# Antibody replacements against ribosomal protein bS6

The target is bacterial small ribosomal subunit protein bS6: MRNYELAYILDPELDEQSLAALEERIKGWIESTGGKIKTIDNWGKRRLAYPIKKRNDGYYYFVQIEIPPQAGVMIERDLRLSEQVLRFLISLQESV

The starting antibody Fv, numbered sequentially along each chain: VH: EVTLKESGPALVKPTQTLTLTCTFSGFSESIDELDFGWIRQPPGKALEWLANIYPKDRKRYNPSLKNRLTISKDTSKNQVVLTMTNMDPVDTATYYCARDENQRKDVWGQGTMVTVSS VL: DIQMTQSPSSLSASVGDRVTITCLASEDILYGVAWYQQKPGKAPKLLIYAITNLESGVPSRFSGSGSGTDYTLTISSLQPEDFATYYCQQESPLLFTFGGGTKVEIK

The two are predicted to dock like this:
């Protein structure tokens, strides 16, 4: 198990129910790897540098996770396949 | 016309803590709603990102320097402050503050040279 | 960690030359790349953001392109004021990673 930060940006046009459902799906993808969510920091709506999927804004989330070594690839795949996820990045949080 | 100006000591001794201040002027918005960062450049070398600060006191640090850095805003003074502990001669550099606009640095200060030596 | 490798580290060119600078990421960049120009003794200046967009006031001879891991800054006809060092930067909500720089010198 290693510590990572997962950043993702969600479609700002989602209504509250759809957004909550997507949030729960993302948690499920993380937990299905045997991973653990430590904190979720919801930054709210922020402007994008350029349109992504015809959106000018997005909902930013920064999530501290603890996952097995190979889980990152699986989580990235799930995020990449979701049309309502505009951007994402997984970064190792361990010291050099 | 938004402007940024770095201030702080030109000379620091090894092991000391460096404190740099970035002062902002010409803003139409509160600096609480703006993103800012610090970047350094050793003489003759590449740019190195140090830290960013975002609304609601949210922060990001260069992972290789995270344990030595603290960034904060002082809204009452229109300032962003960077603190770097345990300075070493290899930390000799020009230090820049910059406004972040959508993950890019669109407005930069002129920079302040900090020399770390005995 | 995504590493940004710029090449060449330096080049010599004449006024009027077409100059191409590359930035190679160690992994696919899903967000974007910014490009900066820096003249000696001066702060960097943003040229290109989000891979292809020119910052206000930047001459049209500058252009950006790329996708995946490979990104390019092109100066179509080098001018005397373009002799400088150029940096790429990964536009990431997690990390701001700069390339090592490319110094463009007069031939």
């Amino acid at each position: 198990m290693r510590n990572y930060e997962l950043a993702y940006i969600l479609d700002p046009e989602l209504d509250e129910q759809s957004l909550a459902a997507l949030e729960e799906r993302i948690k499920g993808w993380i937990e299905s790897t045997g991973g653990k969510i430590k904190t979720i920091d919801n930054w709210g709506k922020r402007r994008l540098a350029y349109p992504i999927k015809k959106r000018n804004d997005g909902y930013y989330y920064f999530v501290q996770i603890e996952i097995p070594p190979q889980a990152g690839v699986m989580i990235e795949r799930d995020l990449r396949l979701s049309e309502q996820v505009l951007r994402f990045l997984i970064s190792l949080q361990e010291s050099v | 016309e938004v402007t940024l100006k770095e201030s702080g000591p030109a000379l620091v001794k090894p092991t000391q803590t460096l404190t740099l201040t970035c002062t902002f002027s010409g803003f139409s918005e509160s600096i609480d709603e703006l993103d800012f960062g610090w970047i350094r450049q050793p003489p003759g070398k590449a740019l190195e990102w140090l830290a960013n600060i975002y609304p609601k006191d949210r922060k990001r640090y260069n992972p290789s320097l995270k344990n030595r850095l603290t960034i904060s805003k002082d809204t009452s003074k229109n300032q962003v402050v960077l603190t770097m502990t345990n300075m070493d001669p290899v930390d000799t550099a020009t230090y820049y503050c910059a406004r972040d606009e959508n993950q890019r640095k669109d407005v930069w200060g002129q920079g302040t040279m900090v020399t770390v030596s005995s | 960690d995504i590493q940004m490798t710029q090449s060449p580290s330096s080049l010599s060119a004449s006024v009027g030359d077409r100059v191409t600078i590359t930035c190679l990421a160690s992994e696919d960049i899903l967000y974007g790349v910014a490009w900066y120009q820096q003249k000696p003794g001066k702060a960097p200046k943003l040229l290109i953001y989000a891979i292809t967009n020119l910052e206000s006031g930047v001459p049209s001879r500058f252009s950006g392109s790329g996708s995946g891991t490979d990104y390019t800054l092109t100066i179509s006809s080098l001018q005397p004021e373009d002799f400088a060092t150029y940096y790429c930067q990964q536009e990431s909500p997690l990390l701001f990673t700069f390339g090592g720089g490319t110094k463009v010198e007069i031939k």

All structures and binding outcomes here are computed predictions, with no experiment behind them.

## Glutamate in place of heavy-chain Arg60, arginine in place of light-chain Pro93

Arg60 forms a salt bridge with target Glu5 and rests against Trp43 and Phe62, while Pro93 touches target Tyr60 and Phe62. With both replaced, predicted binding is weaker than for the starting design. The mutant cannot be placed reliably on the target, and the effects of the two replacements cannot be separated.

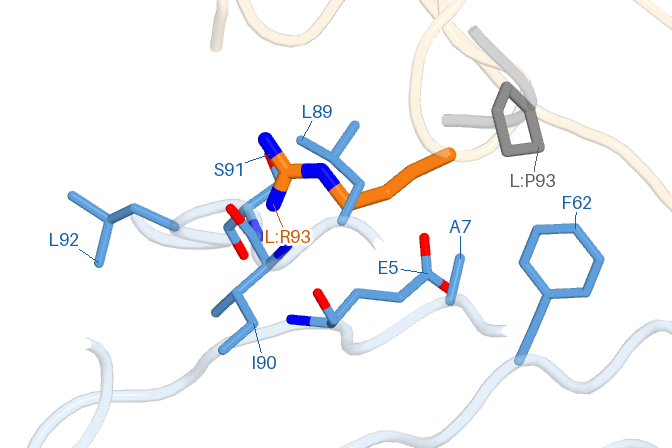
Arginine (orange) in place of light-chain Pro93 (gray), overlaid on the earlier pose near target Glu5, Ala7, Phe62 and Leu89 (blue). Only one of the repeated predictions is pictured each time, with dashes for its possible hydrogen bonds; the discussion ignores those that don't recur across predictions.

## Leucine in place of heavy-chain Tyr54

Tyr54 lies against target Trp43. Leucine is expected to reduce affinity. Its contacts are uncertain, but a flat ring may suit the tryptophan better than a shorter, branched side chain.

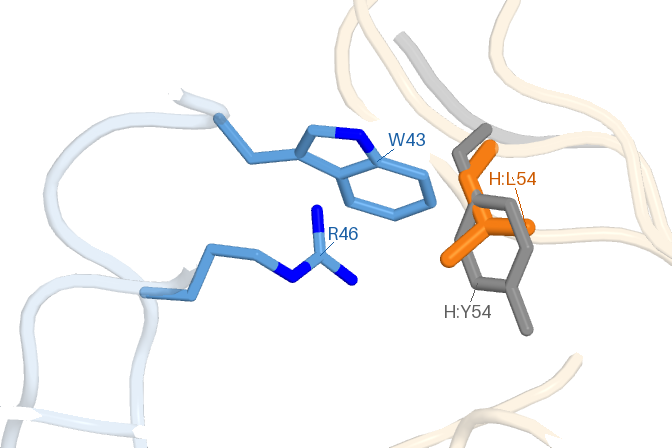
Leucine in place of heavy-chain Tyr54, overlaid on the earlier pose near target Trp43 and Arg46.

## Lysine in place of heavy-chain Arg104

Arg104 has no stable contact with the target. Predicted binding is about the same with lysine, which keeps the charge and likewise finds no partner. Light-chain Pro93 loses contact with target Phe62 at no apparent cost.

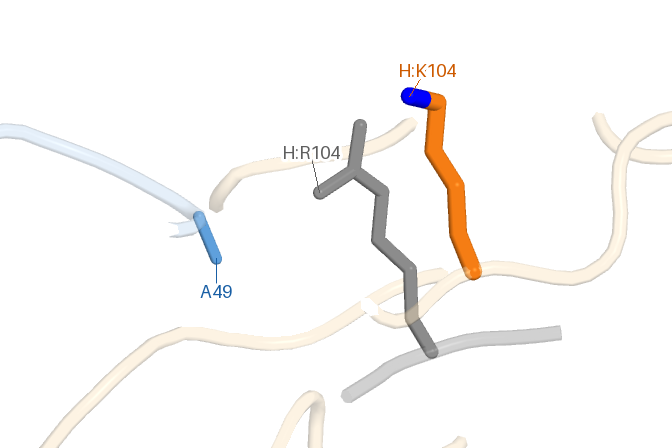
Lysine in place of heavy-chain Arg104, near target Ala49.

## Threonine in place of heavy-chain Asn102

Asn102 touches target Arg47 and Ala49 and hydrogen-bonds to the Leu48 backbone. The mutant is a comparable predicted binder, so the starting design remains the running best. Threonine packs against the same residues, perhaps offsetting the lost hydrogen bond.

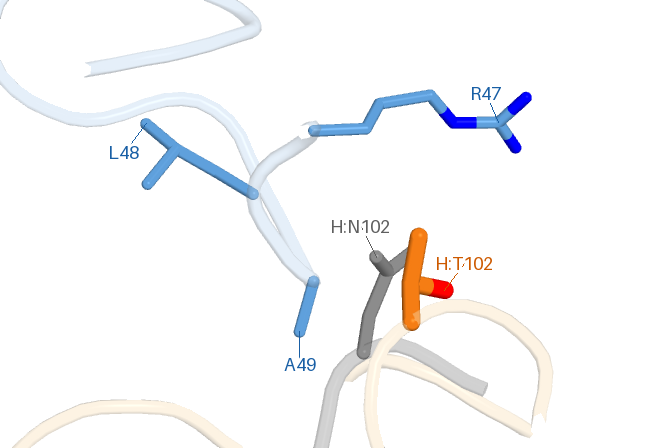
Threonine in place of heavy-chain Asn102, beside target Arg47, Leu48 and Ala49.

## Phenylalanine in place of light-chain Ser92

Ser92, in CDR-L3, only grazes target Leu89. The replacement brings a predicted gain, and this mutant becomes the running best. The ring lies against target Ala7, Phe88 and Leu89, probably burying nonpolar strand surface that serine cannot cover. Light-chain Leu94 also exchanges target Glu5 and Leu89 for Trp43.

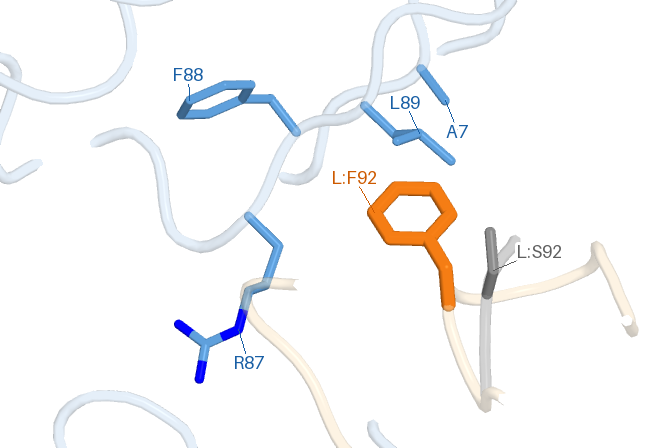
Phenylalanine in place of light-chain Ser92, with target Ala7, Arg87, Phe88 and Leu89.

## Glutamate in place of light-chain Leu30

In the running best, Leu30 makes a backbone hydrogen bond to target Arg87. Expected affinity hardly moves, and leucine stays. Glutamate adds a salt bridge to target Arg87 and a backbone bond to Tyr50, which may only repay the cost of taking its charge out of water.

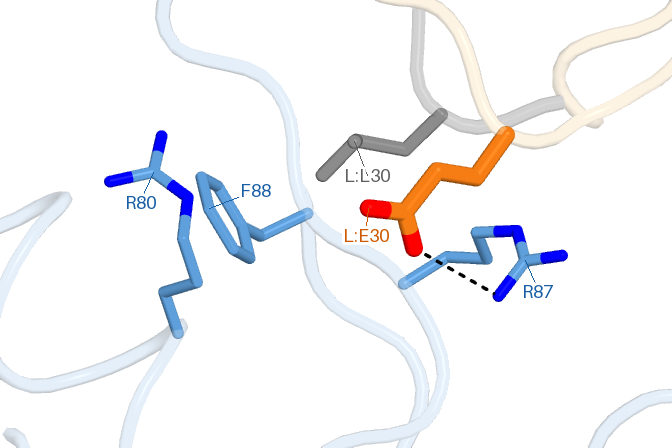
Glutamate in place of light-chain Leu30, with target Arg80, Arg87 and Phe88.

## Valine in place of heavy-chain Gln103, isoleucine in place of light-chain Leu30

Gln103 touches target Ala49 and hydrogen-bonds to Tyr60, while Leu30 has its backbone bond to target Arg87. The pair leaves predicted binding essentially unchanged and is not kept. Valine retains the Ala49 contact and isoleucine brushes target Tyr50. Both hydrogen bonds disappear, suggesting that neither is essential.

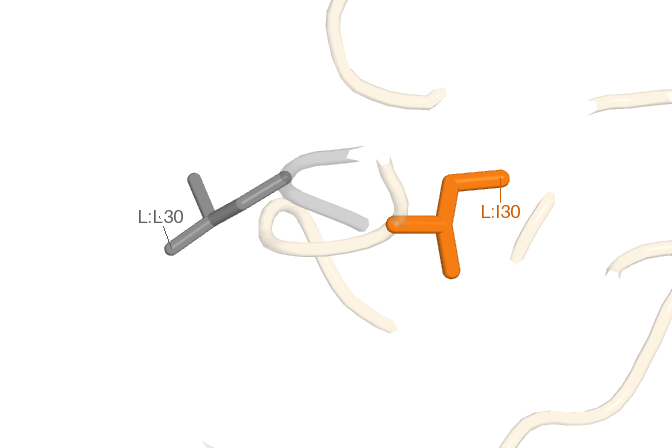
Isoleucine in place of light-chain Leu30, with the earlier binder overlaid on the new pose and no target residue close enough to draw.

## Asparagine in place of heavy-chain Arg60

Arg60, in CDR-H2, still pairs with target Glu5 and lies against Trp43 and Phe62. Asparagine causes a large predicted loss. No dependable pose emerges, but a short, neutral side chain probably supplies neither the charge pairing nor the reach.

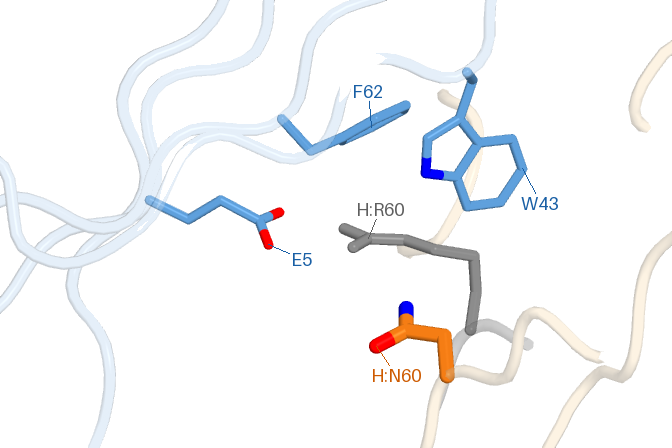
Asparagine in place of heavy-chain Arg60, with target Glu5, Trp43 and Phe62.

## Threonine in place of heavy-chain Asn102, asparagine in place of light-chain Gly32

Asn102 now only skims target Arg47, Leu48 and Ala49, and Gly32 scarcely reaches target Tyr50. Predicted binding is much stronger, and both replacements join the running best.

Thr102 rests on target Ala49, and Asn32 on Ala49 and Tyr50. Heavy-chain Gln103 gains a hydrogen bond to the Ala49 backbone, and light-chain Leu30 settles against Tyr50. A closer fit around this target loop is the likely reason. Threonine's earlier neutral result hints that Asn32 matters, but asparagine is not tested alone, so the credit belongs to the pair.

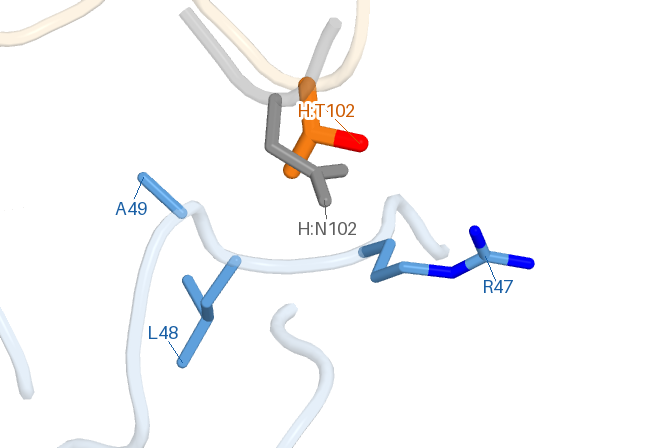
Threonine in place of heavy-chain Asn102 in the double mutant, beside target Arg47, Leu48 and Ala49.

## Glutamine in place of light-chain Glu91

Glu91 makes no lasting target contact. The mutant is a far poorer predicted binder. Glutamine has no target partner either, but heavy-chain Thr102 loses its packing on target Ala49, as does light-chain Leu30 on target Tyr50. Heavy-chain Gln103 moves its hydrogen bond from target Ala49 to Tyr60. Direct contacts do not explain the loss, though the charge may help organize the antibody's loops.

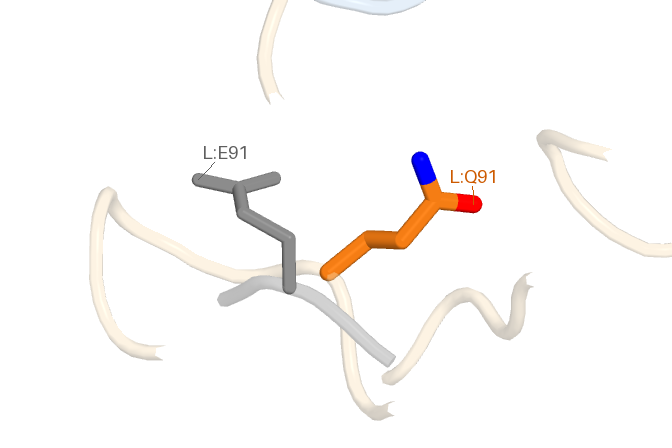
Glutamine in place of light-chain Glu91, with no target residue close enough to draw.

## Leucine in place of light-chain Pro93

Pro93 now sits against target Ala7 and Leu89. Leucine is expected to enhance affinity and is carried into the running best. It keeps those contacts and adds target Tyr8, Ile9, Arg87 and Phe88. This broader, largely nonpolar packing apparently outweighs heavy-chain Gln103 losing its hold on target Ala49.

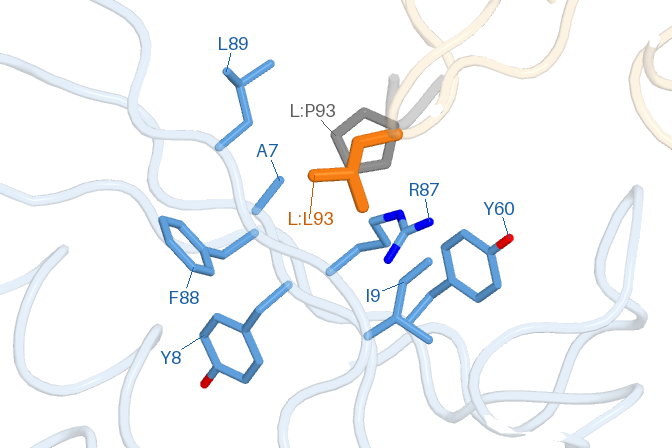
Leucine in place of light-chain Pro93, among target Ala7, Tyr8, Ile9, Arg87, Phe88 and Leu89.

## Tyrosine in place of heavy-chain Arg60

Arg60 retains its salt bridge to target Glu5 and its contacts with Trp43 and Phe62. Tyrosine gives a predicted loss. It hydrogen-bonds to Glu5 and touches Phe62 but misses Trp43, whose backbone also loses a bond from heavy-chain Arg58. A neutral ring seems only a partial substitute for a long, positive side chain.

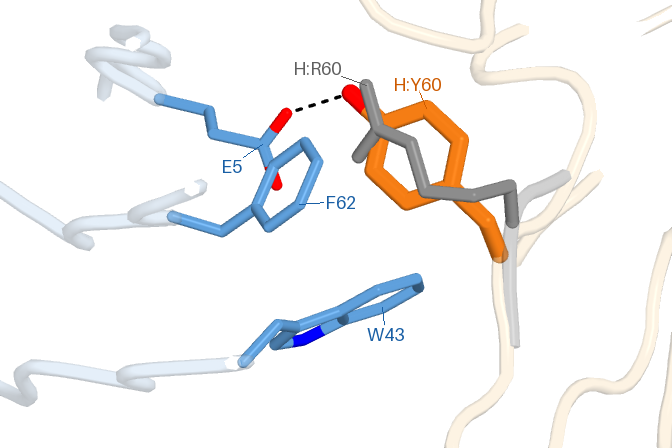
Tyrosine in place of heavy-chain Arg60, with target Glu5, Trp43 and Phe62.

## Lysine in place of heavy-chain Arg58, phenylalanine in place of light-chain Tyr31

Arg58 leans on target Trp43 and hydrogen-bonds to the Asn42 and Trp43 backbone, while Tyr31 grazes target Tyr50. Predicted affinity stays about level, and neither replacement is kept. Lysine still touches Trp43 and trades the hydrogen bonds for a salt bridge with target Asp41, possibly an even exchange. Phenylalanine remains as peripheral as tyrosine.

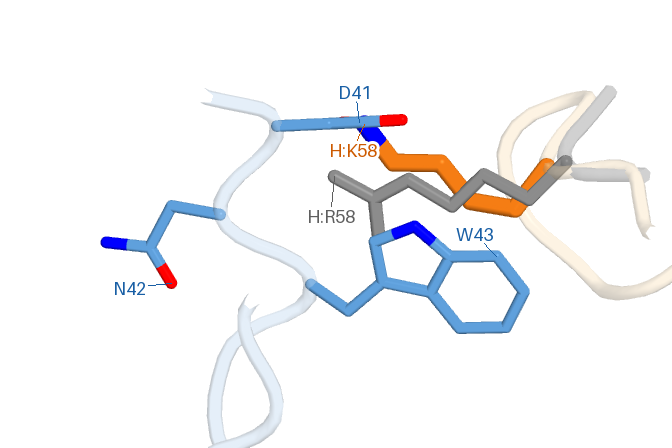
Lysine in place of heavy-chain Arg58, beside target Asp41, Asn42 and Trp43.

## Phenylalanine in place of light-chain Asn32

Asn32 lies against target Ala49 and Tyr50. Predicted binding is weaker with phenylalanine. The ring touches the same residues, and heavy-chain Gln103 and light-chain Tyr31 gain packing there, but light-chain Leu30 loses its backbone bond and packing with Tyr50. The added bulk may disturb the fit of CDR-L1.

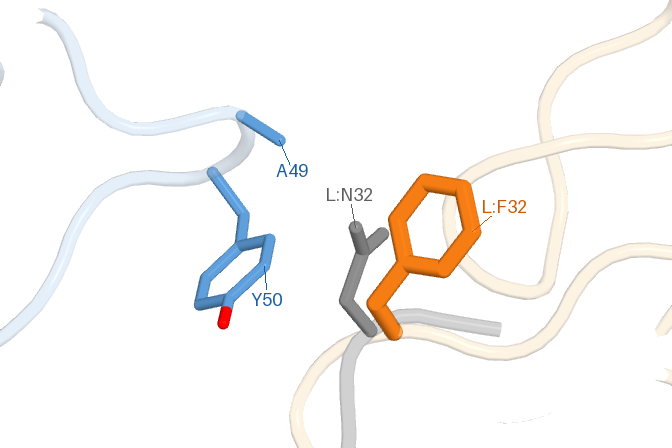
Phenylalanine in place of light-chain Asn32, beside target Ala49 and Tyr50.

## Lysine in place of light-chain Leu30

Leu30 meets target Tyr50 through packing and a backbone hydrogen bond. There is no clear predicted change, and leucine stays. Lysine preserves both interactions, suggesting that side-chain identity matters little here.

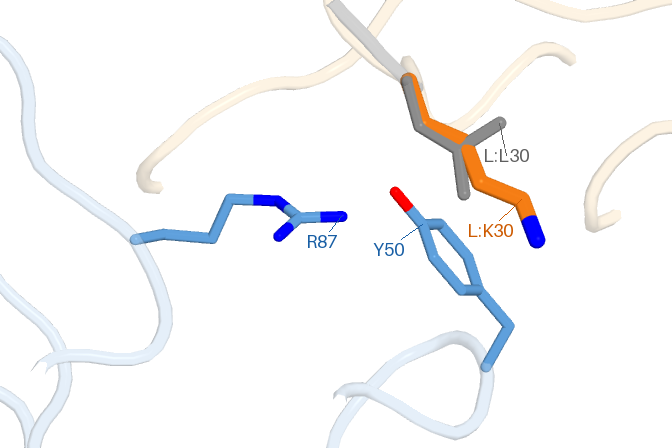
Lysine in place of light-chain Leu30, near target Tyr50 and Arg87.

## The combined replacements

The overall best carries heavy-chain Thr102 and light-chain Asn32, Phe92 and Leu93. It is a far better predicted binder than the starting design, with a confidently modeled interface.

Its sequence: VH: EVTLKESGPALVKPTQTLTLTCTFSGFSESIDELDFGWIRQPPGKALEWLANIYPKDRKRYNPSLKNRLTISKDTSKNQVVLTMTNMDPVDTATYYCARDETQRKDVWGQGTMVTVSS VL: DIQMTQSPSSLSASVGDRVTITCLASEDILYNVAWYQQKPGKAPKLLIYAITNLESGVPSRFSGSGSGTDYTLTISSLQPEDFATYYCQQEFLLLFTFGGGTKVEIK

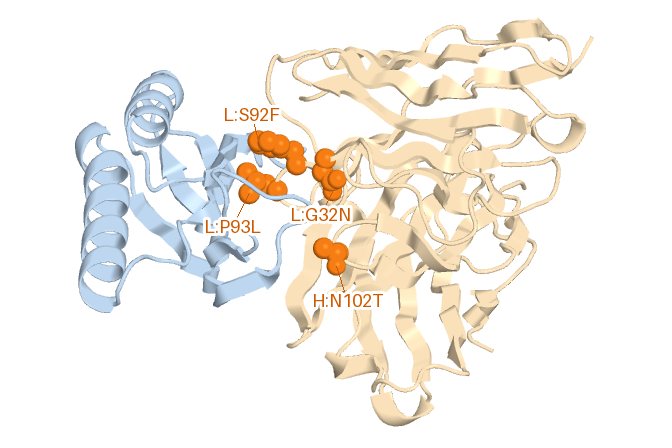
The whole final complex, with the target pale blue, the antibody pale orange and the replaced side chains as orange spheres.

## What the predictions favor against bS6

On the target strands around Ala7 and Leu89, the predictions favor substantial hydrophobic side chains, namely light-chain Phe92 and Leu93. Beside them, light-chain Leu94 covers target Trp43, Tyr60 and Phe62. At the target's Ala49–Tyr50 loop, they favor the compact polar pair of heavy-chain Thr102 and light-chain Asn32.

Target Glu5, Trp43 and Phe62 are best served by the long, positive heavy-chain Arg60, with aromatic heavy-chain Tyr54 also against Trp43. Heavy-chain Asp35 pairs with target Arg46 in both the starting and final models, although no mutant tests it.

Light-chain position 30 and heavy-chain position 104 tolerate the replacements tried, and an extra salt bridge does not guarantee a predicted gain. The changes to avoid are replacing heavy-chain Arg60, removing the ring of heavy-chain Tyr54, putting a bulky ring at light-chain position 32, and neutralizing light-chain Glu91, which appears to support the interface indirectly.